Interviewer: What is the target?

Designer: An AP2 domain-containing protein from Gammaproteobacteria, possibly just one domain of it. The site is a face of strands with a neighbouring helix and loops. Structures and binding effects here all come from evaluating modelled interfaces, not from measurement.

Interviewer: The target sequence is: MSIELIDTARFHGFRVRRQIAGKTYQEYFSLRKDGKRLGRSEKAKLKASVEKRDAVLAKMQKKAKAEADKSAIFGGGGKVRGILFRIKTEKSGTRTPVFQIGIMSEKSQKIVNTTVSINMHGLKVAWEKAVDFYVFHKRISKKSVTYRKLLRCRPTRNQIELMKRRSIG

The starting minibinder, with three helices, is: SSYEELFSSGADGFDLEDMSEEMLFAYQMKMNAPEFESMSPEEQKKMRAKIRKSVRKFKARVEKRRQ

Co-folded model of the target and the binder:
């Protein structure tokens, strides 16, 4: 319903309207000029202008959605939104580095939560398990460019050691 | 910014199961911020309500499991 014909006592014409990045973009195109209805040729030109404007807004909307989708997964600095590194303190007092994944599941429409031990699996496998849990619940194909990017966001060993030092402070 | 604090602080990152409802709601709002900000005001109202309901149910599931 991005293009709507309006025919009221006050206005006869088209409204082009789309929501783009949380903002309403709209424009009105009158089928009247100087109080008179447009002739066939003028009406055809108006409809072409309406369609052209709607196509511009559709392209903007698609671009804004693509950028929002990227930002919804990847935070600044190569981070993945919803995958945390933290130090788990076990009952023995042992401090165990884990990845914790806490996200809204697109499958179950509820918050899901899990942890993956880096000590148990090693850094590479722990990250792969965290990403696999993430993509399962976010309905991201393992054949996608996004999946490959998620795997590449694995912290390096040096980054893990730095984060461990920060968590002790 | 609070996303970066949670992740980079790795220091004292909270177990999600130990977060208060308030903290968990704020966390989930932050994790969904880019999508949320692309929504109309009416869609935002519905999403906020969905997140609050999901947080309450999550805390209830955690409490039941720990009994």

The first round makes two binder substitutions, F14Y and S38Q. What happens?

Designer: Predicted affinity rises, and both enter the baseline. In helix 2, S38 has a backbone hydrogen bond with target G22, whereas the longer Q38 bonds to the backbone of target A21 and rests against A21 and A68. Loop residue 14 goes from grazing target R86 and Q100 to bonding with Q100 through its backbone, while binder D15 loses its bond there. The pose also shifts, so neither substitution can take the credit alone.

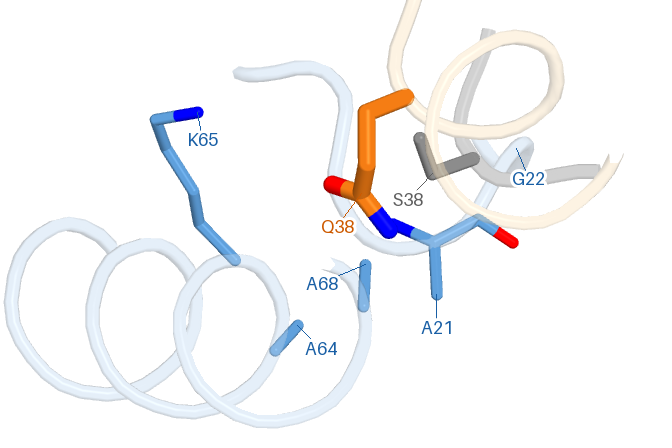
S38Q near target A21, G22 and A68, with the old side chain gray, the new one orange and target residues blue. Each close-up shows one of several predicted models, with close polar atoms joined by dashes; the text goes by what most predictions agree on, which may be fewer bonds.

Interviewer: What about M31L, in helix 2?

Designer: It is a better predicted binder and is carried forward. Methionine lies against target R81, and leucine touches G82 as well, suggesting that a compact, branched hydrophobe fits this loop. Binder Q28 gains a hydrogen bond to the backbone of target G102, and the bond to target Q100 passes back from Y14 to D15. Binder E35 also ends up near the like charge of target D69.

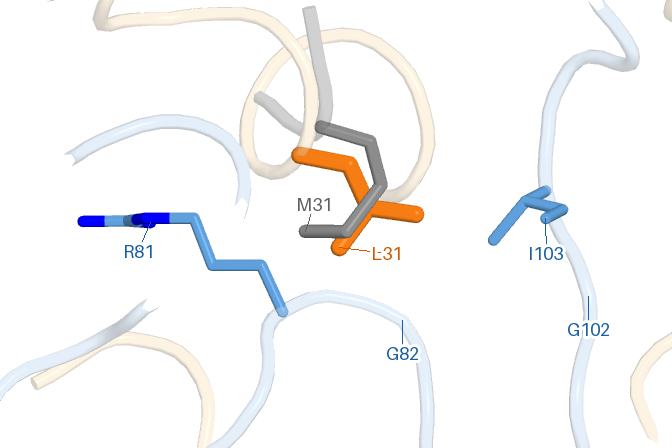
M31L beside target R81, G82, G102 and I103.

Interviewer: And E4K with E37Q?

Designer: The pair is far less likely to bind, by the model, which finds no reliable pose. E4, in helix 1, has no lasting target contact, and E37, in helix 2, only brushes target A21 and G22. The contacts don't explain this, though making the binder more positive might matter at a site rich in arginine and lysine.

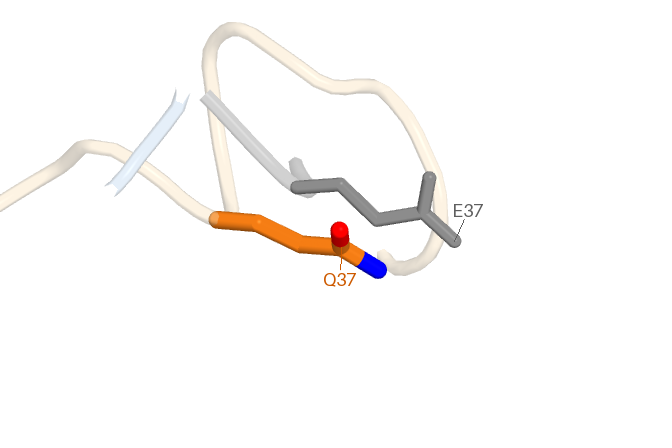
E37Q overlaid on the baseline pose, with no target residue close enough to draw.

Interviewer: How does L31F fare?

Designer: Predicted affinity falls sharply. Leucine sits against target R81 and G82, but with phenylalanine the binder has no convincing placement. A rigid ring is probably too bulky for a space that accepts leucine or methionine.

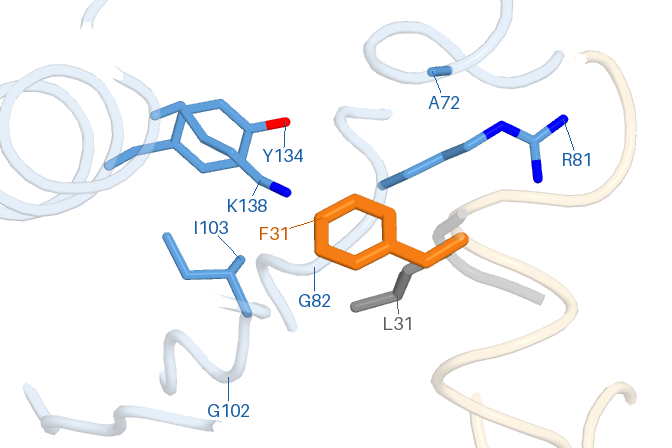
L31F among target A72, R81, G82 and I103.

Interviewer: Next come S8V and V55H.

Designer: They come out far behind in the prediction, with the pose left uncertain. Loop residue S8 has no regular target partner, while V55, in helix 3, leans on target I111. A larger, polar histidine may disrupt that hydrophobic contact, but the substitutions aren't tested separately.

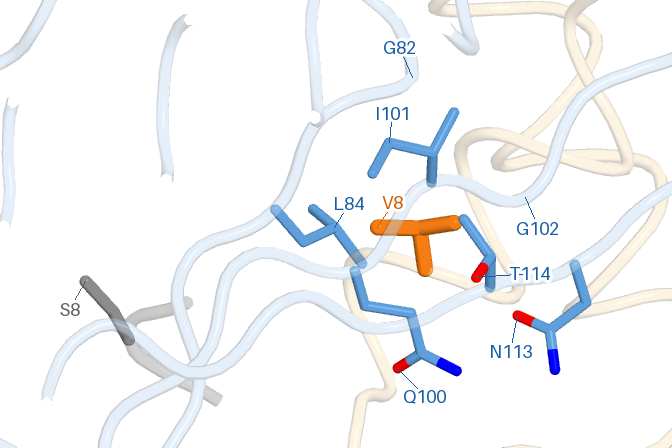
S8V overlaid on the baseline pose, near target L84, Q100 and G102.

Interviewer: What does A11V do?

Designer: Predicted affinity is about the same, so the baseline keeps alanine. In this loop, alanine makes no sustained contact and valine reaches target L84. An extra hydrophobic contact need not bring a gain.

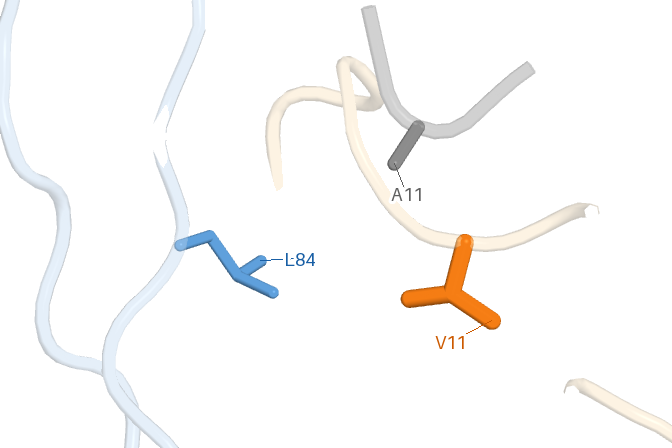
A11V beside target L84.

Interviewer: And Y3H with L16E?

Designer: That variant is predicted to bind much worse and has no dependable pose. Y3, in helix 1, isn't steadily touching the target in the baseline, but loop residue L16 covers target Q100 and G102. Glycine leaves the strand surface open for a hydrophobe to lie on, and burying glutamate there could be costly. Y3H may contribute too.

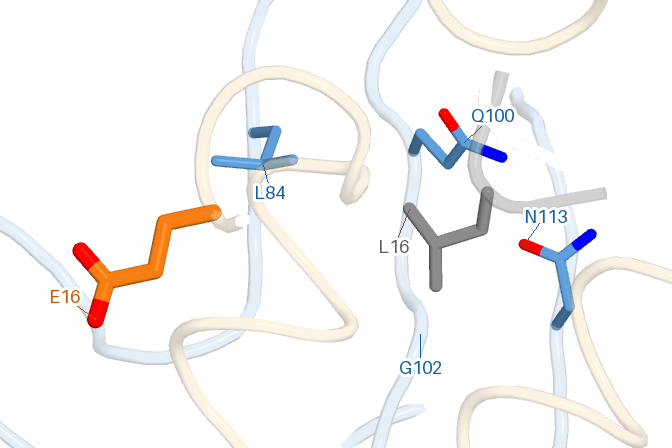
L16E overlaid on the baseline pose, near target L84, Q100, G102 and N113.

Interviewer: What about S54W, in helix 3?

Designer: It is a far poorer predicted binder. Serine nestles against target M104 and I111, while the tryptophan variant finds no clear placement. Those neighbours are hydrophobic, but there is probably no room for such a large ring.

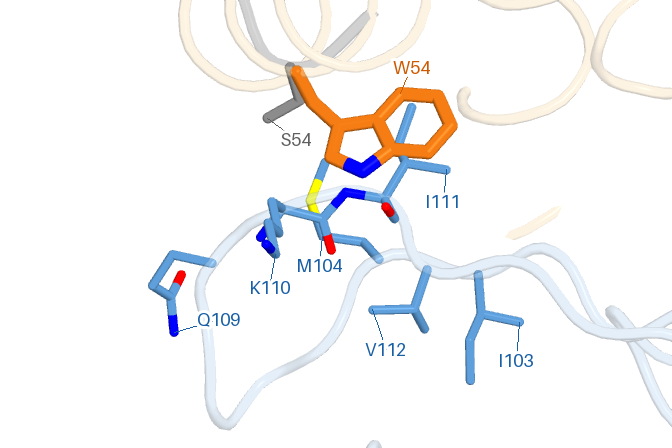
S54W overlaid on the baseline pose, near target M104, Q109 and I111.

Interviewer: The next round combines Y14F and L31Q.

Designer: Predicted affinity falls steeply, and the model can't settle on a pose. Y14 only skims target R86 and Q100, and phenylalanine is what the starting design has there. That makes me suspect L31Q, which puts a polar amide where leucine meets target R81 and G82, though the pair can't prove it.

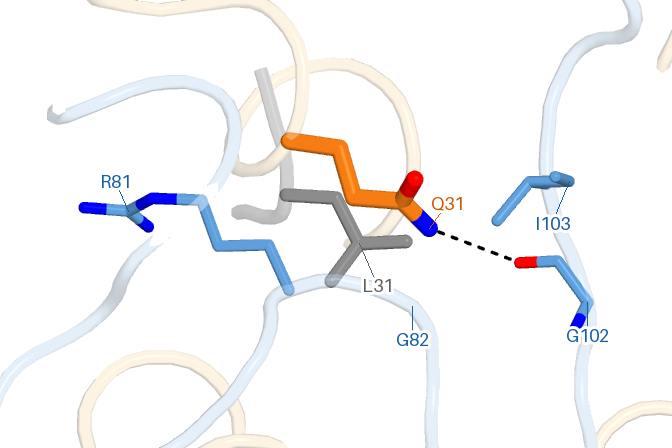
L31Q beside target R81, G82, G102 and I103.

Interviewer: How about D12N with Y27W?

Designer: By the model, binding becomes much less likely, with no trustworthy pose. Loop residue D12 has only a glancing contact with target R86, and Y27, in helix 2, rests on target L84. Losing a negative charge near arginine could hurt, as could forcing in a larger ring.

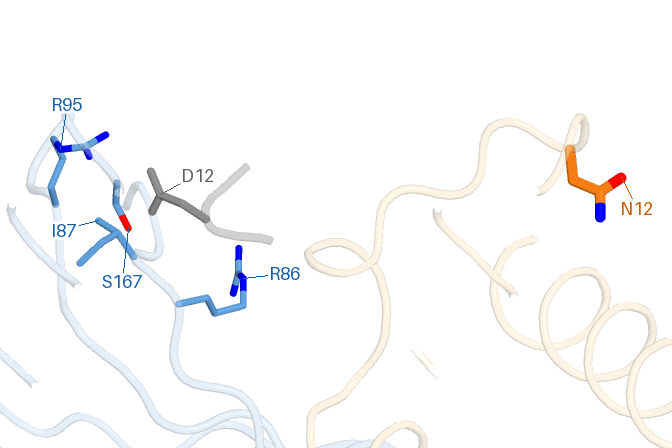
D12N overlaid on the baseline pose, near target R86, R95 and S167.

Interviewer: And E4A with E35A?

Designer: The prediction is essentially level, and neither is kept. Position 4 stays clear of the target. In helix 2, E35 touches target A72 and sits near the negative D69, and alanine gives up both. Lost packing may offset the relief from repulsion, or neither may matter much.

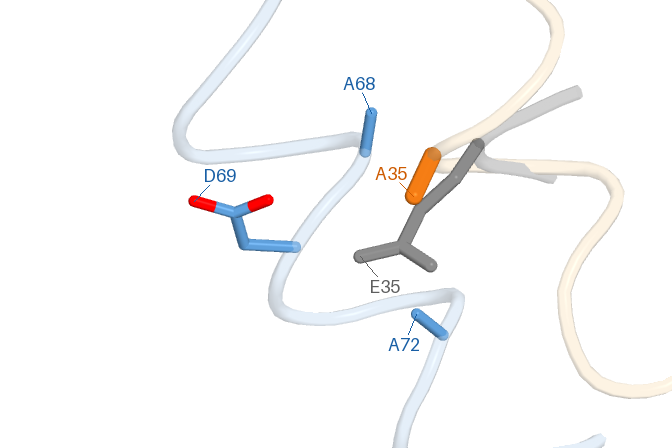
E35A near target A68, D69 and A72.

Interviewer: What happens with L16N and S40H?

Designer: They are predicted to bind far worse, leaving the placement unresolved. Loop residue S40 hardly reaches target Q19, whereas L16 lies on target Q100 and G102. Both polar replacements for L16 accompany large losses, which suggests a need for a hydrophobe, although each comes with another substitution.

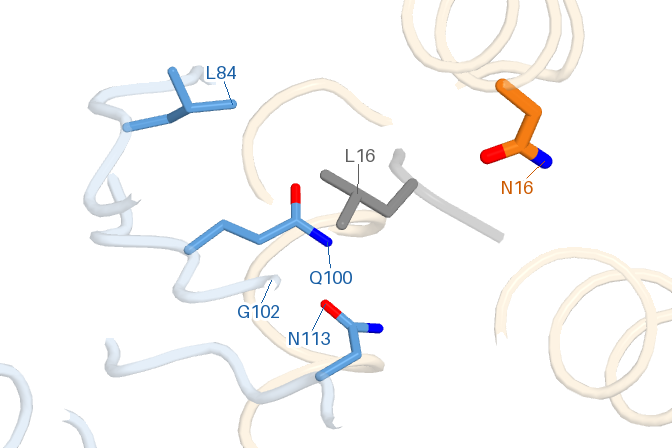
L16N overlaid on the baseline pose, near target L84, Q100, G102 and N113.

Interviewer: And F7L, in helix 1?

Designer: Predicted affinity holds about steady, and F7 stays. Neither side chain has a persistent target contact in this comparison, which may explain the tolerance.

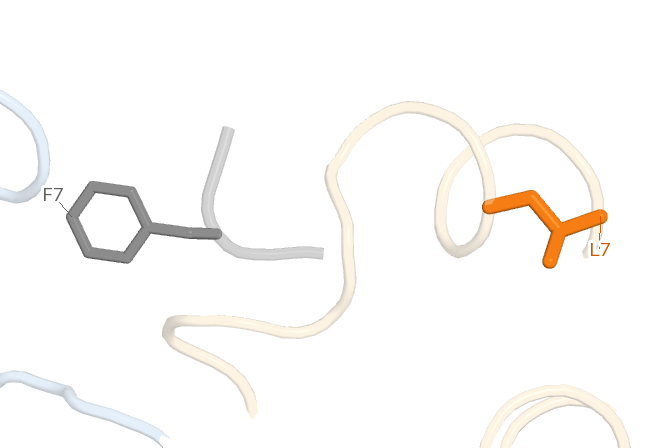
F7L, with no target residue close enough to draw.

Interviewer: What about D15Y, in the loop?

Designer: It comes out well behind in the prediction, a large loss. Aspartate lies against target R86 and hydrogen-bonds to Q100. Tyrosine merely brushes those and K88, and binder L16 loses its contact with Q100. A short, acidic side chain seems to seat this loop better on its positively charged surroundings.

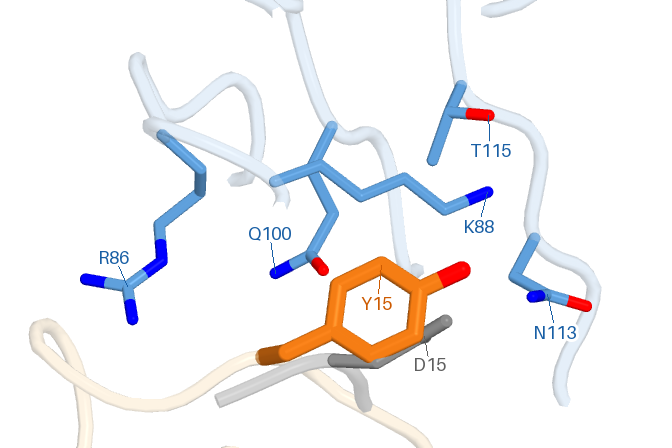
D15Y near target R86, K88 and Q100.

Interviewer: How does Q28M fare, in helix 2?

Designer: It is predicted to bind better and joins the baseline. Glutamine touches target I111 and hydrogen-bonds to the backbone of G102. Methionine spans target M104 and I111, plausibly a better match for that hydrophobic patch, while binder Y27 leaves target L84 and takes over the bond to G102. Binder Y14 again replaces D15 in bonding to target Q100, and Q38 loses its bond to target A21.

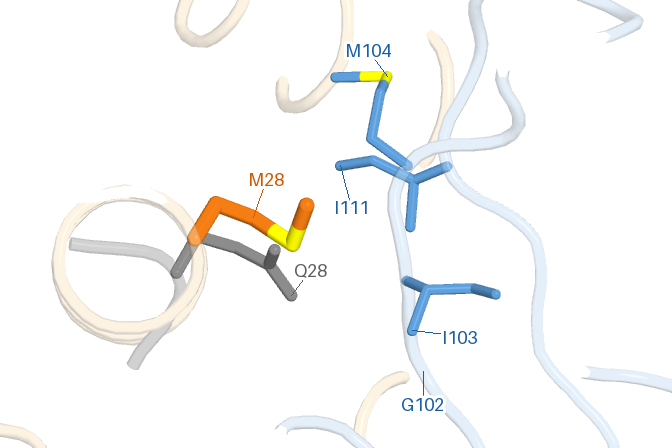
Q28M beside target G102, I103, M104 and I111.

Interviewer: And Q38R?

Designer: Predicted affinity barely moves, so glutamine remains. Both side chains rest on target A68, and the added charge finds no evident partner.

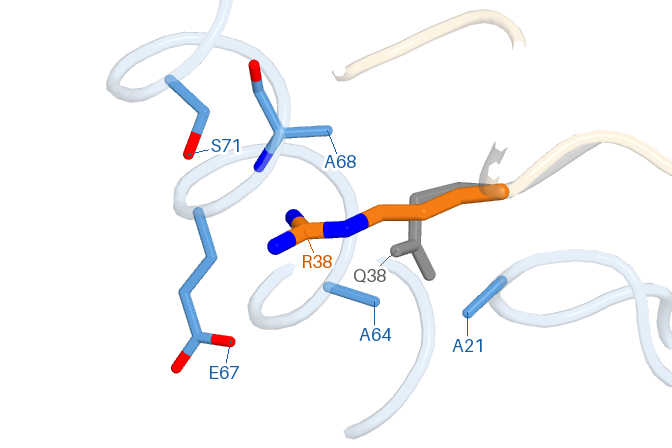
Q38R near target A21, E67 and A68.

Interviewer: Which design is best overall?

Designer: The one carrying F14Y, Q28M, M31L and S38Q. It is a far better predicted binder than the start, and the model is confident in its interface.

Its sequence is: SSYEELFSSGADGYDLEDMSEEMLFAYMMKLNAPEFEQMSPEEQKKMRAKIRKSVRKFKARVEKRRQ

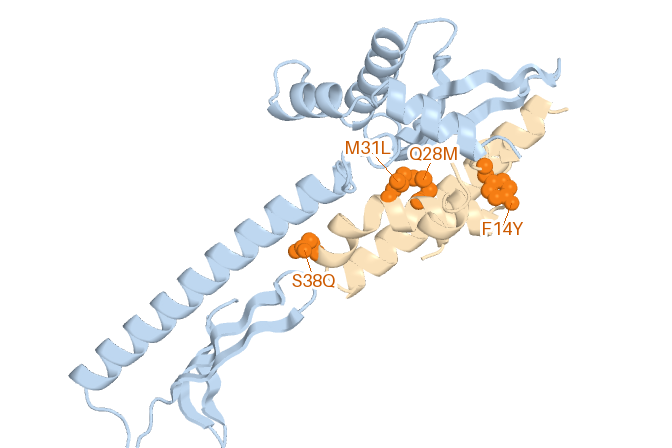
The final complex, with the target pale blue, the binder pale orange and side chains that differ from the start as orange spheres.

Interviewer: So what does this target want from a binder?

Designer: The predictions favor well-fitted hydrophobes: methionine at binder position 28 against target M104 and I111, leucine at 31 against R81 and I103, and probably leucine at 16 over Q100 and G102. Binder L24 and F58 also cover target I111, though neither is varied. Beside them, position 54 seems to need a small side chain, and position 15 prefers aspartate to tyrosine.

Polar contacts complete the final model. Binder Y27 bonds to the backbone of target G102, the backbone of binder G13 and Y14 bonds to target R86 and Q100, and binder D12 forms a salt bridge with target R95. Position 38 accepts glutamine or arginine.

The predictions argue against large rings at 15, 31 and 54 and, less certainly, against tryptophan at 27 and polar residues at 16, 31 and 55.